Interviewer: The surface this binder covers, on a hydrogenase maturation protease from a Terriglobia bacterium, combines glycine-containing loops with a helical stretch of hydrophobic and charged side chains. The minibinder has 74 residues and lays two helices across it.

The target sequence is: MEASTENDRVAIRVLGLGNEILADDAFGILAAREVEHAYGAQVEFRCSSSAGFGLLDDLLGATRLLVVDTIITGSAKPGTVYVFTSDQVDTAPGGSPHFLGLFEVVELARRLHLPVPEQTTIIAVEAADSTTAGGPIHPDVLSAIPEVVERAGQRLGIGSPGRIERYENGLPMASQNLLA

The starting binder is: HRRRRRRRRRRRRTEEELEELEDILAILNRLIDKDLKELGRQPDNPNNPEGLALIRDIRRLRRLERRVIRRFFR

How do they meet?

Designer: The binder's first helix runs along target residues P97 to R111, while its second passes target F53, G54 and the loop around H98. Every structure and outcome here is a computational estimate, and none has been measured. Each round is compared with the parent sequence, the best design up to that point.

Interviewer: What happens with I24Y/I27G?

Designer: In the first helix, binder I24 rests against target R111, and I27 against target E104 and L108. The pair is predicted to impair binding severely. No reliable pose emerges, so new contacts are unknown. Glycine removes a hydrophobic side chain and tends to loosen helices, but the larger tyrosine could also be responsible.

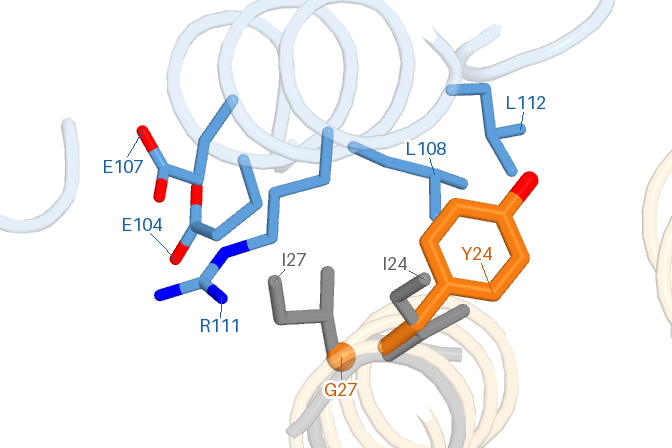
I24Y/I27G is overlaid on the parent pose near target E104, L108 and R111, with old side chains gray, new ones orange and target residues blue. Each close-up shows one of several predicted models, with close polar atoms joined by dashes; only those that persist from model to model count as bonds in the text.

Interviewer: And A53L/D57W/L64W, in the second helix?

Designer: Binder A53 grazes target S49 and A51, and L64 meets target F53 and L112. Binder D57 lies against target G52 and F53, hydrogen bonding to the backbone of F53 and G54. This variant is far inferior by the score and cannot be placed with confidence. All three side chains grow, so crowding is plausible, as is loss of the aspartate's bonds.

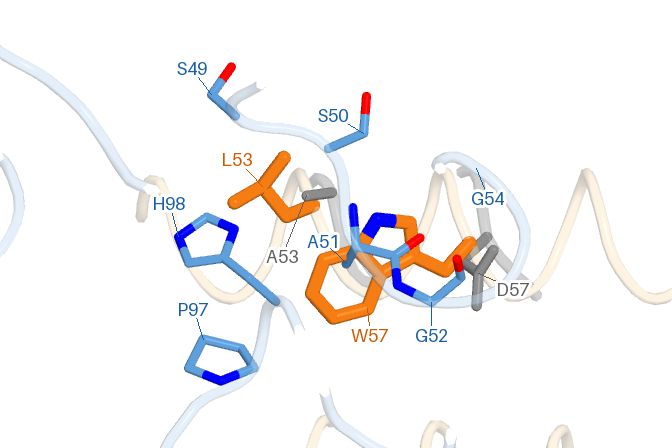
A53L and D57W are superimposed on the parent pose beside target S49, A51, G52 and G54.

Interviewer: How about N45D/R60Q?

Designer: Binder N45 is in a loop with no lasting target contact, while R60, in the second helix, leans on target F53 and G54. The result is a better predicted binder and becomes the parent sequence. D45 still makes no steady contact, and Q60 only brushes the same residues. The contacts don't explain the gain. Both swaps make an arginine-rich binder less positive, which may help, but neither can be credited alone.

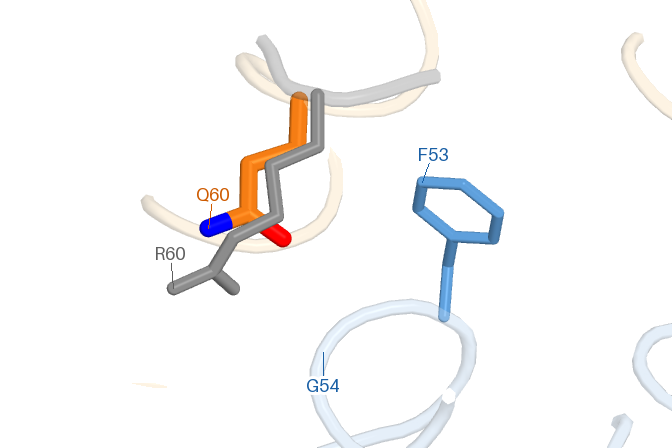
R60Q is shown beside target F53 and G54.

Interviewer: What does L31A/E38M do?

Designer: Both lie in the first helix, where L31 nestles against target G101, E104 and V105, and E38 against target P97 and L100. The swaps are expected to reduce affinity sharply. A31 loses steady contact, whereas M38 keeps its neighbours and adds target G95. Binder I24 also reaches target L108, and binder P49 target L22. Losing the leucine's packing seems the likelier cause, though this round doesn't isolate it.

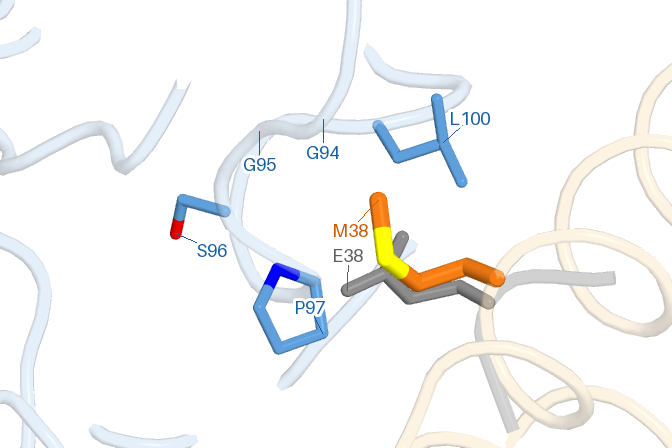
E38M appears with target G95, P97 and L100.

Interviewer: And I27W by itself?

Designer: Binder I27 sits against target E104 and L108 in the starting model. Tryptophan there gives a much poorer predicted binder, with no dependable pose. This time a single swap is responsible. I infer that the large ring doesn't fit where the binder and target helices meet.

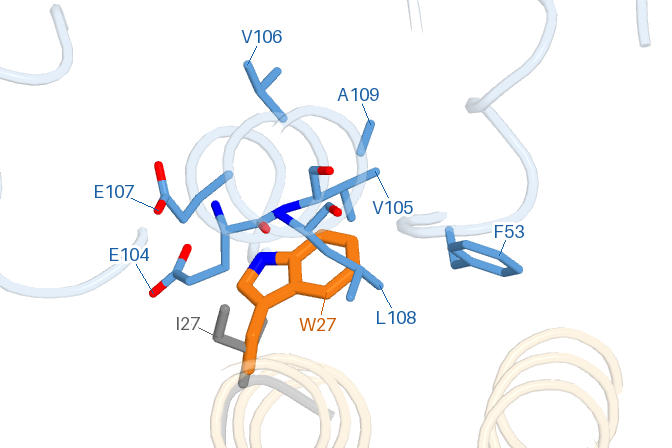
I27W is laid over the parent pose near target F53, E104, V105 and L108.

Interviewer: What comes of L31M/D35A/E38W?

Designer: Binder L31 touches target G101, E104 and V105, D35 skims target L100, and E38 meets target P97 and L100. The combination is inferior by the score. M31 trades target G101 for F53, and A35 has no stable contact. W38 spreads over target G94, G95, P97 and L100, hydrogen bonding to the G95 backbone. Binder R30 gains a salt bridge to target E107, but hydrogen bonds disappear from binder E50 to target H98 and from binder D57 to target G54. Perhaps accommodating the new side chains unsettles the second helix.

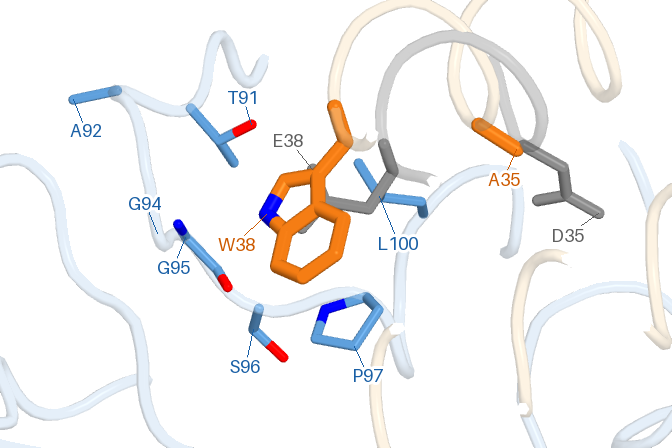
D35A and E38W are drawn with target G94, G95, P97 and L100.

Interviewer: How does D57T/L61Q fare?

Designer: Binder D57 lies along target A51, G52 and F53 and bonds to the backbone of F53 and G54. L61, a turn further along the binder, touches target F53. The pair is predicted to impair binding. Both replacements still meet F53, but the backbone bonds vanish, and binder E38 and E50 lose their packing against target P97. A carboxylate suits exposed backbone amides at the start of a helix, and threonine probably cannot take over that role. The more polar Q61 may also contribute.

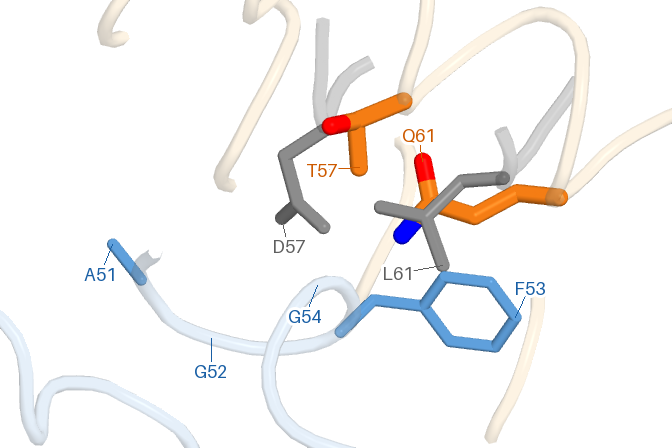
D57T/L61Q is shown against target A51, G52, F53 and G54.

Interviewer: What about D23I/R41K/E50L?

Designer: In the first helix, D23 forms a salt bridge with target R111, and R41 lightly touches target I72, G94 and G95. In the second, E50 meets target P97 and hydrogen bonds to H98, but sits near the similarly charged target D25. These swaps are expected to enhance affinity, and all three join the parent sequence. I23 rests on R111 without the bridge, K41 has no persistent contact, and L50 keeps P97. Relieving repulsion with D25 is a reasonable explanation, although the three effects cannot be separated.

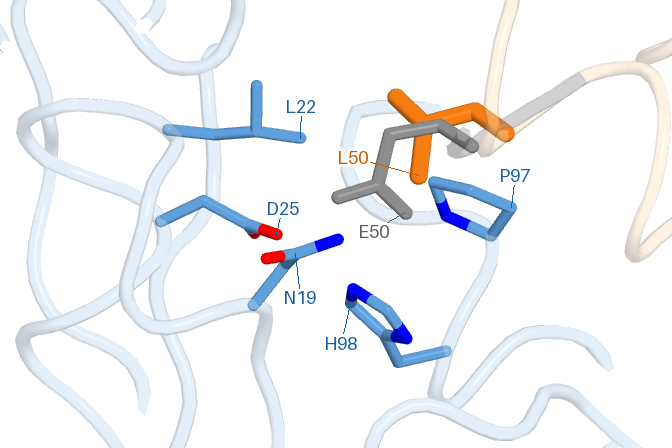
E50L appears among target L22, D25, P97 and H98.

Interviewer: What is the prediction for D57H?

Designer: Binder D57 still contacts target G52 and F53 and bonds to the F53 and G54 backbone. Histidine is far inferior by the score. It keeps the packing and the F53 bond but loses the G54 bond, and binder L61 comes away from target F53. Lost hydrogen bonding is probably only part of the reason, since the threonine variant loses more of it with a milder penalty against its own parent. The ring may also be too bulky here.

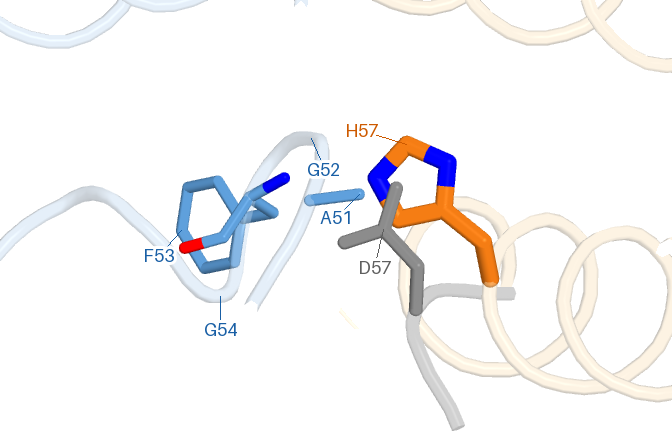
D57H is drawn beside target A51, G52, F53 and G54.

Interviewer: And I27N/Q60W?

Designer: Binder I27 contacts target E104 and L108, and Q60 contacts target F53. The variant is a far poorer predicted binder, and its placement is uncertain. Asparagine is close to isoleucine in size but polar, so position 27 may need hydrophobic character as well as fit. The tryptophan at 60 could share the blame.

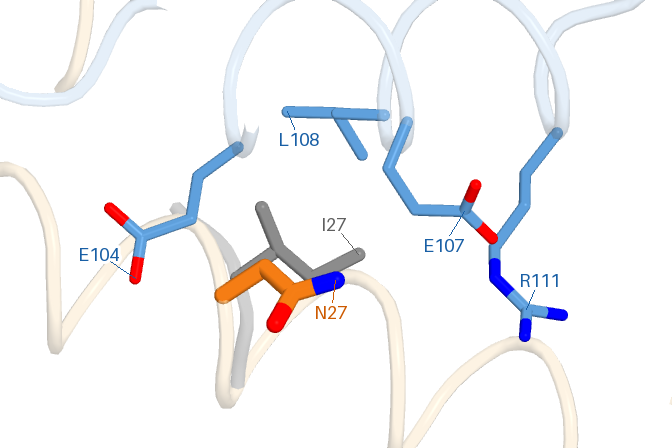
I27N is shown near target E104, E107, L108 and R111.

Interviewer: Where does I27K/L31F/L54V lead?

Designer: Binder I27 and L31 together cover target G101, E104, V105 and L108, while binder L54, in the second helix, just reaches target P97. The set is expected to reduce affinity greatly, and no trustworthy pose results. Lysine might seem a partner for target E104, but a charge and a rigid ring could both disrupt close packing between the helices. No single swap is isolated.

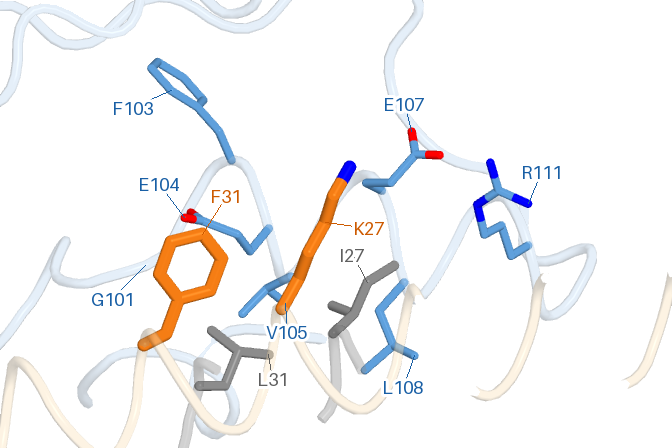
I27K and L31F are overlaid on the parent pose by target G101, E104, V105 and L108.

Interviewer: What does L50H bring?

Designer: Binder L50, early in the second helix, touches only target P97. Histidine is predicted to improve binding and is carried forward. It keeps P97, adds target L22, D25 and S130, and hydrogen bonds to D25. Binder D57 also picks up target A51. One reading fits all three residues at this position: glutamate repels D25, leucine removes the conflict, and histidine turns that acid into a partner.

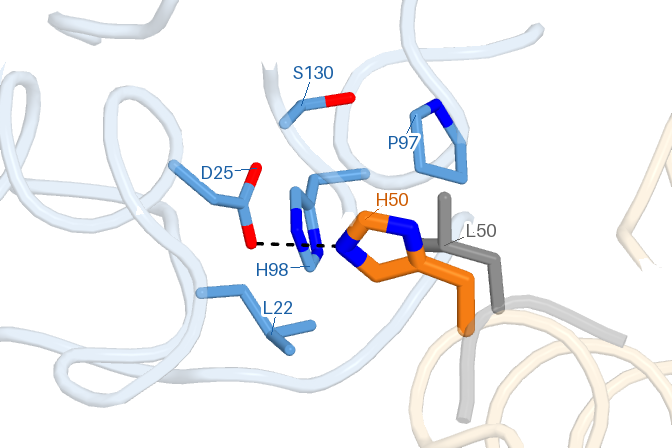
L50H appears with target L22, D25, P97, H98 and S130.

Interviewer: How about L54H/L61V?

Designer: Binder L54 has only glancing contact with target A51, P97 and L100, and L61 lies on target F53. The pair is predicted to impair binding heavily. H54 grazes only A51, and V61 still meets F53. Further away, binder H50 loses its hold on target D25, and the salt bridge to target E104 passes from binder K34 to R30. I suspect that a polar ring at 54, or the shorter, less helix-friendly valine, changes how the second helix sits.

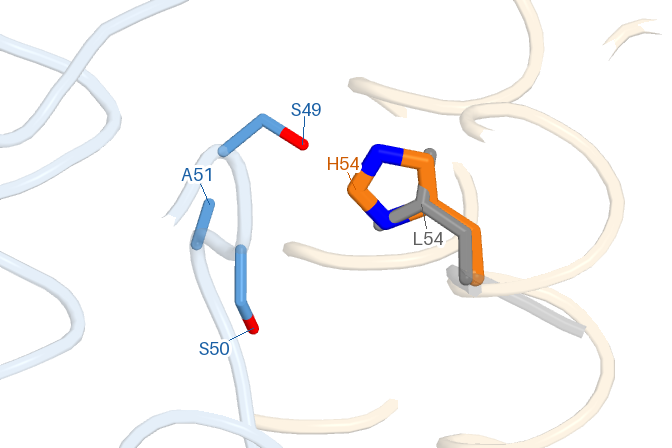
L54H is shown near target S49, S50 and A51, with the old binder laid onto the new pose.

Interviewer: What happens with L31H/E38K?

Designer: Binder L31 fits against target G101, E104 and V105, and E38 against target P97 and L100. This is a much poorer predicted binder, lacking a convincing pose. A polar ring may suit the spot beside V105 badly, but the charge reversal at 38 could matter too.

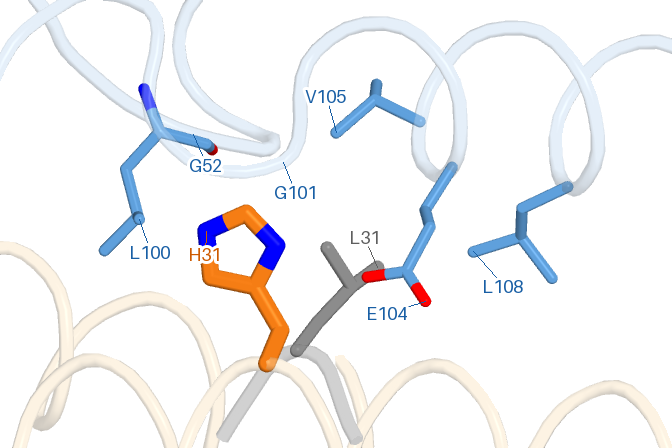
L31H is drawn among target L100, G101, E104, V105 and L108.

Interviewer: And K34R?

Designer: Binder K34, in the first helix, lies against target L100 and forms a salt bridge with target E104. Predicted binding is essentially unchanged, so the parent sequence keeps lysine. Arginine preserves both interactions and adds target G101, while binder R30 also pairs with E104. Either long, positive side chain appears to serve, and the added contacts bring no clear benefit.

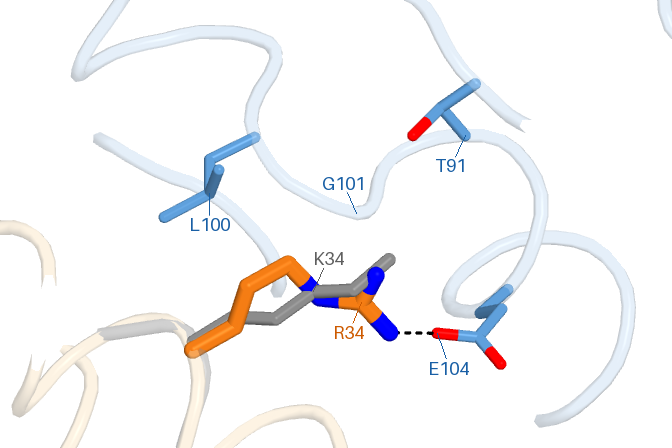
K34R is shown beside target L100, G101 and E104.

Interviewer: Which design comes out best overall?

Designer: The one carrying D23I/R41K/N45D/E50H/R60Q relative to the start. It is far superior to the starting design by the score, and its interface is modelled with confidence.

Its sequence is: HRRRRRRRRRRRRTEEELEELEIILAILNRLIDKDLKELGKQPDDPNNPHGLALIRDIRQLRRLERRVIRRFFR

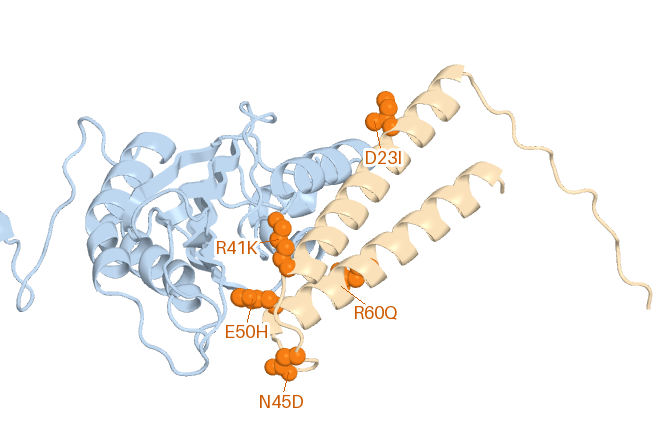
The whole final complex shows the target in pale blue and the binder in pale orange, with side chains that differ from the start as orange spheres.

Interviewer: So what does this target want from a binder?

Designer: On the binder's first helix, the predictions favor medium-sized aliphatic side chains, with I27, L28 and L31 facing the target helix from G101 to L108. Around them, lysine or arginine at binder position 34 pairs with target E104, binder E20, I23 and I24 meet target R111, and binder E38 covers target P97 and L100.

On the second helix, they favor histidine at 50 to bond with target D25, a compact aspartate at 57 for the backbone of target F53 and G54, and keeping the leucines at 61 and 64 against F53.

They argue against large rings at binder positions 27 and 57, where single swaps give the clearest evidence. More tentatively, because those swaps come in groups, they disfavor an acid facing target D25, glycine or polar residues at binder position 27, and replacing binder L31, L54 or L61.